Redesigning a nanobody against the DNA mismatch endonuclease Vsr

Target, Vsr from Pseudomonadota: MADTVSKETRSRIMAAVRGRNTQPELSLRSYLHRAGFRYRLHDKKLPGRPDLVFPKYGAVIFVNGCFWHGHDCTRFSWPKTREAFWCEKILGNKNRDARNHMELLLAGWRVAIVWGCSLQGKTSLGIDTVASECVRWLGSTEQTLSIFGSGTRAGGR

Starting nanobody: QVQLVEYGGGSVQAGGYLRLSCVASGSVYGIDLMGWYRQAPGKERELVASIASDGDTGYADSVKGRFTISRDNAKNTVYLQMNSLKPEDTAVYYCAALEHSRPFRLYWGQGTQVTVSS

The site combines a helical stretch of Vsr, from N95 to L106, with neighboring strands that carry V111, I113 and T144. The nanobody lays framework and CDR side chains along the helix, and its CDR3 reaches across to the strands. Residues are numbered sequentially along each chain, not by an antibody scheme.

All structures and binding outcomes here are computed predictions, not laboratory measurements. Each mutant is made from, and compared with, the baseline: the best design so far.

1. Q: What do H100Y and R105D, both in CDR3, do together? A: The mutant is predicted to bind worse, and the baseline stays. Binder H100 rests against target D97, A98, H101 and I113 and hydrogen-bonds to that H101. Tyrosine reaches target W115 but gives up the A98 contact and the hydrogen bond. At binder position 105, arginine has no lasting partner and aspartate only grazes target T144. The lost bond may matter, but its effect cannot be separated from that of the charge reversal.

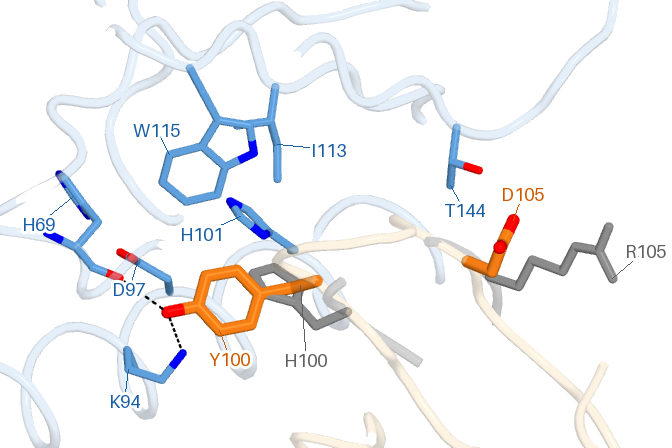
H100Y and R105D near target D97, H101, I113, W115 and T144, with old side chains in gray, new ones in orange and target residues in blue. Dashes in these pictures mark polar contacts in a single prediction; some don't hold up in repeat predictions, and the text doesn't count them.

2. Q: How does A52W in CDR2 fare? A: It is predicted to be strongly deleterious and is dropped. The binder's alanine just brushes target N95 and R99, while with tryptophan the nanobody has no reliable placement on Vsr. A plausible reading is that the gap beside the helix admits a methyl group but not a large double ring.

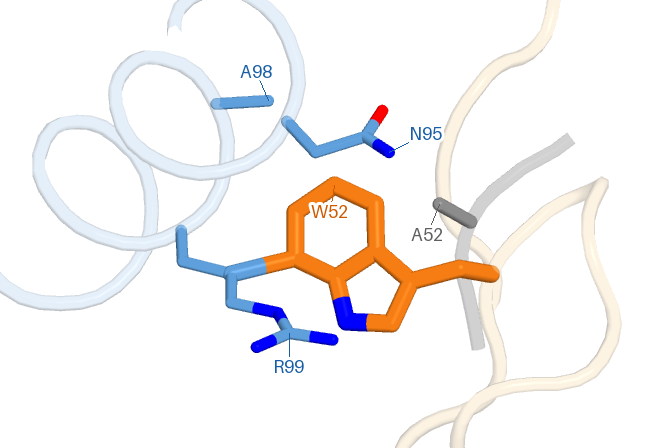
A52W with target N95, A98 and R99.

3. Q: What happens with R102G in CDR3? A: This mutant outperforms in silico and becomes the baseline. The binder's arginine makes only glancing contact with target D72, R153, A154 and G155. With glycine, the backbone at this position hydrogen-bonds to target S146. Removing a long, poorly engaged side chain may let the loop settle against the strand, and it also takes a positive charge away from target R153.

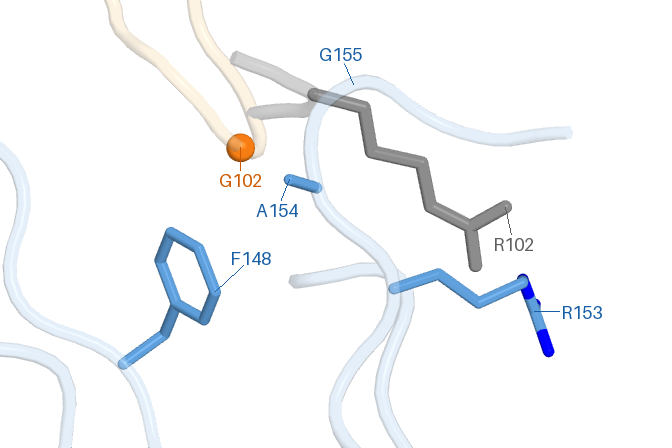
R102G with target F148, R153, A154 and G155, the old binder laid onto the new pose.

4. Q: What is the effect of S50W in CDR2? A: The mutant is far inferior by the score, so serine stays. Binder S50 hydrogen-bonds to target R99, whereas tryptophan lies against that arginine without the bond. Aromatic rings often pair well with arginine, but this one may crowd a residue that also forms a salt bridge with binder D56.

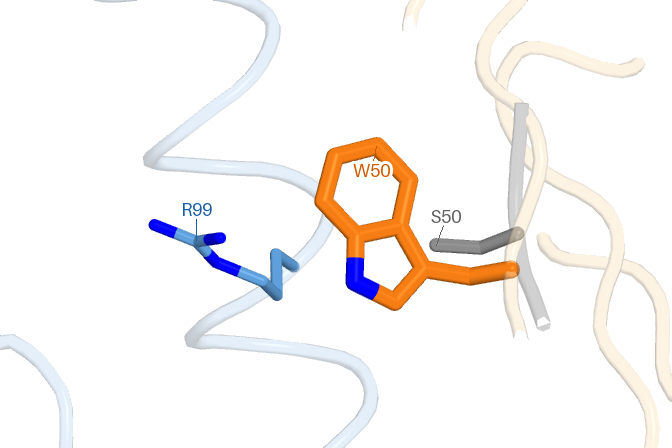
S50W with target R99.

5. Q: And S101E in CDR3? A: It is predicted to be neutral and is not adopted. The serine's hydrogen bond to target K94 gives way to salt bridges from glutamate to target K94 and R153. Binder F104 gains contact with target S146, but binder H100 loses its packing against target D97 and I113. These changes may cancel, and salt bridges open to water often add little.

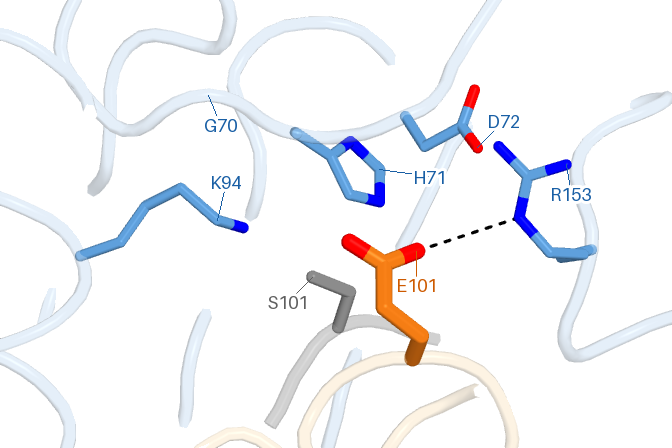
S101E with target H71, D72, K94 and R153.

6. Q: How does S50Q in CDR2 compare? A: The mutant is predicted to bind about as well as the baseline, which is retained. Glutamine only skims target R99 and M102, and the serine's hydrogen bond to R99 is gone. That bond therefore looks dispensable, which suggests that tryptophan's penalty here comes from its rigid bulk.

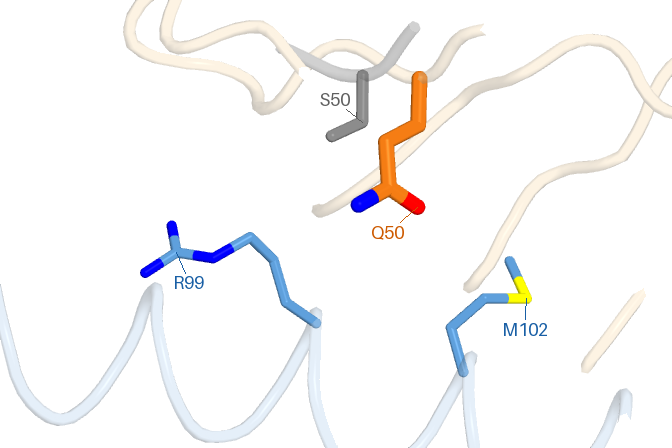
S50Q with target R99 and M102.

7. Q: What comes of pairing P103R with L106G in CDR3? A: The pair is predicted to be beneficial, and both replacements enter the baseline. Binder P103 sits against target A154 and G155, and binder L106 against target M102 and L105, yet neither new residue keeps a steady contact. Instead, L47 in the binder's framework now packs against target M102, E103 and L106, while binder Y37 loses touch with M102. A looser CDR3 may let the framework seat differently on the helix, though neither replacement can be credited alone.

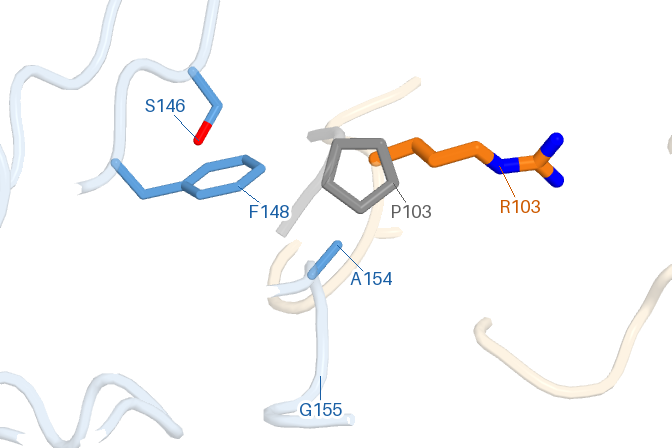
P103R with target S146, F148, A154 and G155.

8. Q: What follows from F104H in CDR3? A: The mutant underperforms badly in silico and is set aside. Binder F104 nestles among target H101, V111, I113, T144, L145 and S146, with its backbone hydrogen-bonded to T144. With histidine, no dependable complex emerges. A smaller, polar ring is probably a poor match for the nonpolar surface of V111 and I113.

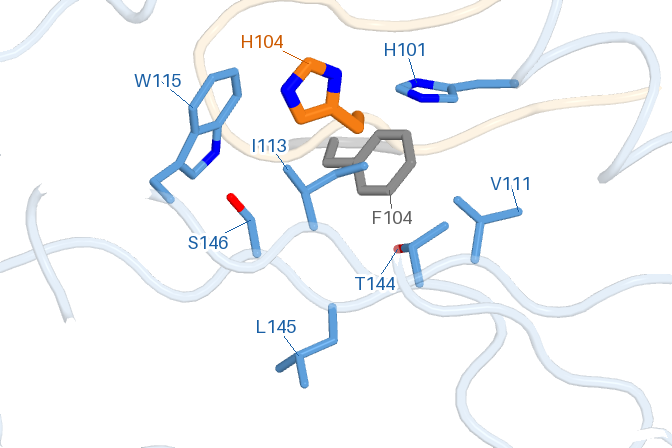
F104H with target H101, V111, I113, T144, L145 and S146.

9. Q: What does D54I do in CDR2? A: It is predicted to bind much worse, so aspartate remains. Binder D54 hydrogen-bonds to target N95. Isoleucine cannot make that bond and leans on target L91 instead, while binder L47 loses contact with target M102. The new hydrophobic contact apparently fails to make up for the polar one, and a branched side chain may also suit this CDR2 turn poorly.

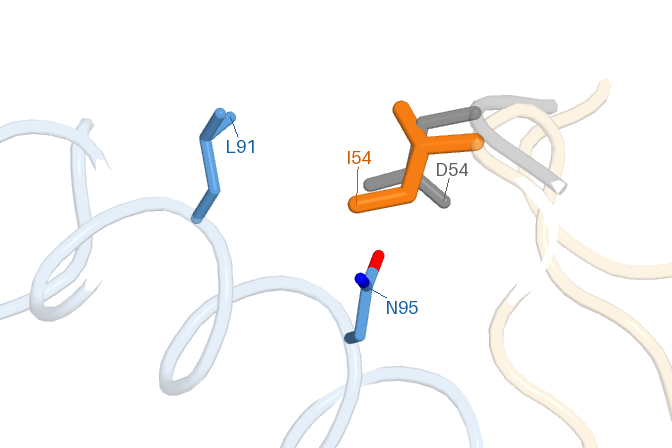
D54I with target L91 and N95.

10. Q: What about G102N in CDR3? A: The mutant is superior by the score and takes over as the baseline. By this stage the binder's glycine merely grazes target G155. Asparagine hydrogen-bonds to target H71 and packs against target F148. The backbone of binder S101 also bonds to target S146, and binder R45 meets target L106, although binder F104 loses its S146 contact. A short, neutral amide seems to reach partners that glycine cannot, without arginine's length or charge.

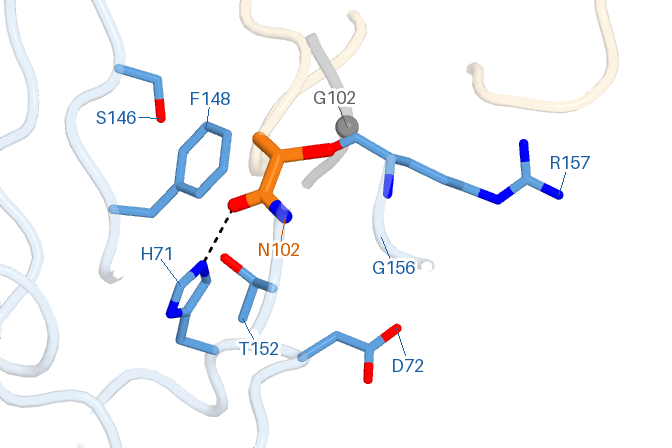
G102N with target H71, D72, S146 and F148.

11. Q: How do Y29F in CDR1 and F104L in CDR3 perform together? A: They are predicted to be deleterious, and neither is kept. Binder position 29 has no steady contact with Vsr as either residue. Leucine at 104 preserves the packing on target V111, I113 and T144 and the backbone bond to T144, but no longer reaches target H101. Binder N102 gains a backbone bond to target S146, and binder R45 leaves target L106. Incomplete filling by leucine is a likely explanation, though the pair does not isolate it.

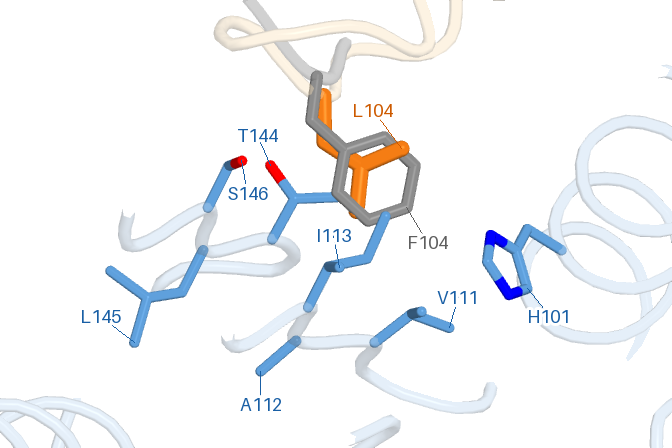
F104L with target H101, V111, I113 and T144.

12. Q: What is the result of F104Q in CDR3? A: The mutant is far inferior by the score, and phenylalanine stays. Glutamine hydrogen-bonds to target H101 and the backbone of V111 and still touches I113 and T144, but loses the packing on V111 and the backbone bond to T144. Elsewhere, binder H100 trades target D97 for D72, and binder G106 bonds through its backbone to target Q143. Binder L98 loses target M102, and binder R45 loses target L106. As with histidine, polarity seems ill suited to this patch, even when new hydrogen bonds form.

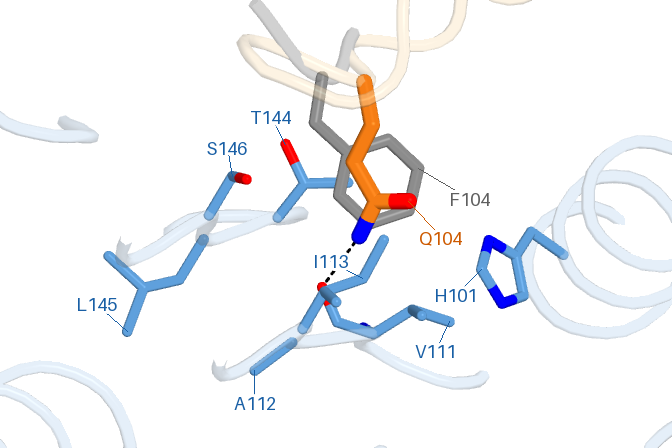
F104Q with target H101, V111, I113 and T144.

13. Q: What happens when Y29V and L33S are combined in CDR1? A: The mutant underperforms in silico, leaving the baseline unchanged. Valine, like tyrosine, makes no lasting contact from position 29. Binder L33 covers target A98, R99 and M102, whereas serine only brushes A98 and M102. Binder A52 gains contact with target N95, but the backbone bond between binder D56 and target R99 disappears, as does the packing of binder R45 on target L106. Reduced cover of the helix could explain the decline, although a contribution from Y29V cannot be excluded.

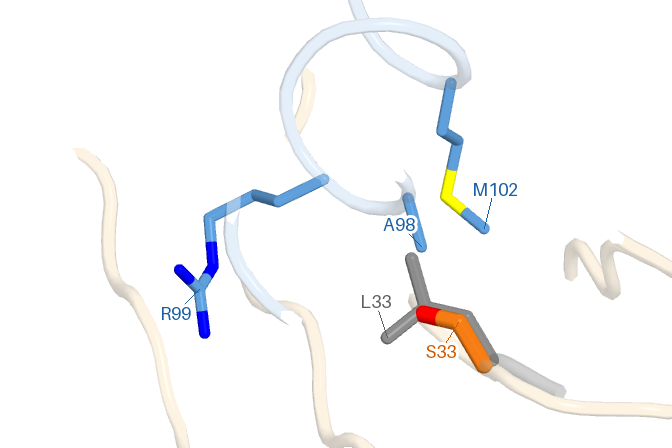
L33S with target A98, R99 and M102.

14. Q: How does L33P in CDR1 fare? A: It is predicted to be highly deleterious and is discarded. Proline still touches target A98 and M102 but misses R99. The backbone bond between binder D56 and target R99 is lost, along with the packing of binder H100 on target I113 and binder R45 on target L106. Proline lacks leucine's reach, and its constrained backbone may disturb the surrounding structure.

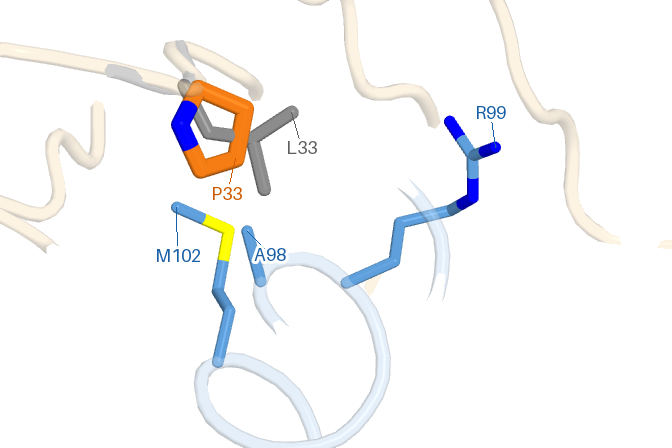
L33P with target A98, R99 and M102.

15. Q: What do L33E in CDR1 and N102Q in CDR3 do together? A: The mutant is predicted to bind far worse and is not carried forward. No trustworthy placement emerges, so there are no new contacts to compare. Glutamate puts a charge where leucine meets target A98, R99 and M102, and glutamine lengthens the side chain that engages target H71 and F148. Either replacement, or both, could be responsible.

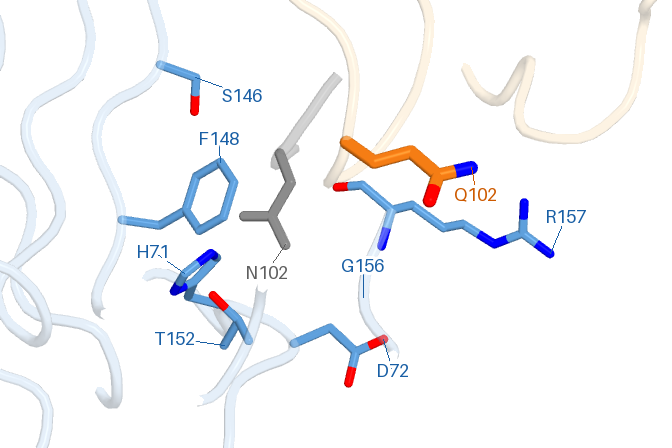
N102Q with target H71, D72, S146 and F148, the mutant laid onto the earlier design's pose.

16. Q: What is the effect of Y29E in CDR1? A: It is predicted to be neutral, and the baseline stands. Neither tyrosine nor glutamate has a steady partner on Vsr. Tolerance of so different a side chain suggests that the penalties of the earlier pairs arise mainly from F104L and L33S.

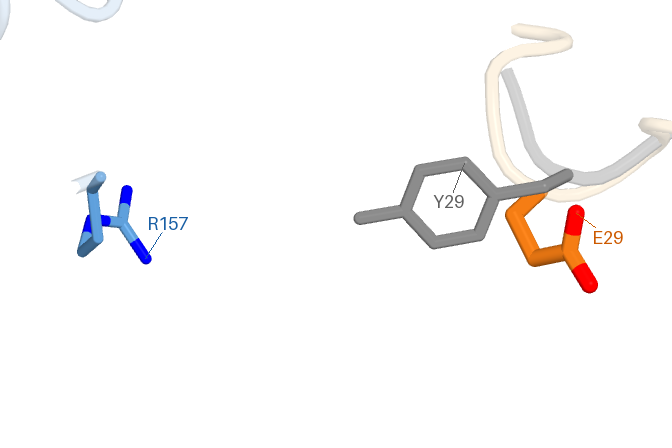
Y29E with target R157.

The best design overall is mutant 10, which differs from the start by R102N, P103R and L106G, all in CDR3. It is predicted to bind far better than the starting nanobody, and its interface is modelled with confidence.

Final nanobody: QVQLVEYGGGSVQAGGYLRLSCVASGSVYGIDLMGWYRQAPGKERELVASIASDGDTGYADSVKGRFTISRDNAKNTVYLQMNSLKPEDTAVYYCAALEHSNRFRGYWGQGTQVTVSS

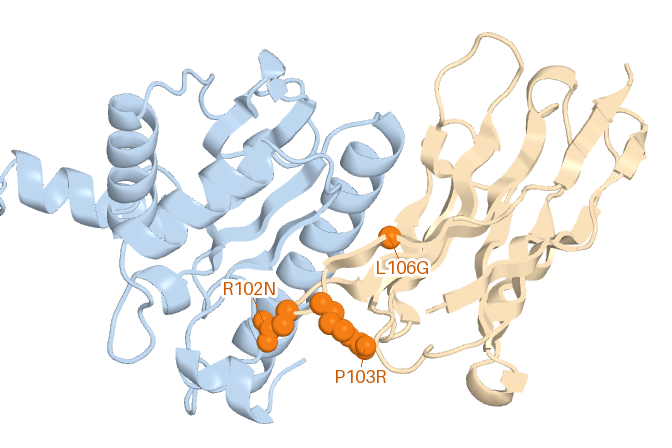
The whole final complex, with the target in pale blue, the binder in pale orange and the side chains that differ from the start as orange spheres.

What does Vsr want from a binder? Along the helix, the predictions favor hydrophobic cover of target A98, M102 and L106, supplied by binder L33, L47 and L98 and helped by Y37, R45, A96 and W108. The polar part of the helix is matched by binder D54 at target N95 and binder D56 at target R99, with binder H100 bonding to target H101. On the strands, they favor a large nonpolar ring, binder F104, against target V111 and I113, and backbone hydrogen bonds to target T144 and S146. At binder position 102, they prefer a short amide that reaches target H71 and F148.

The predictions argue against tryptophan at binder positions 50 and 52, isoleucine at 54, polar residues at 104, and proline or, less certainly, small or charged residues at 33. Binder position 29 appears permissive, and extra salt bridges from position 101 bring no predicted gain.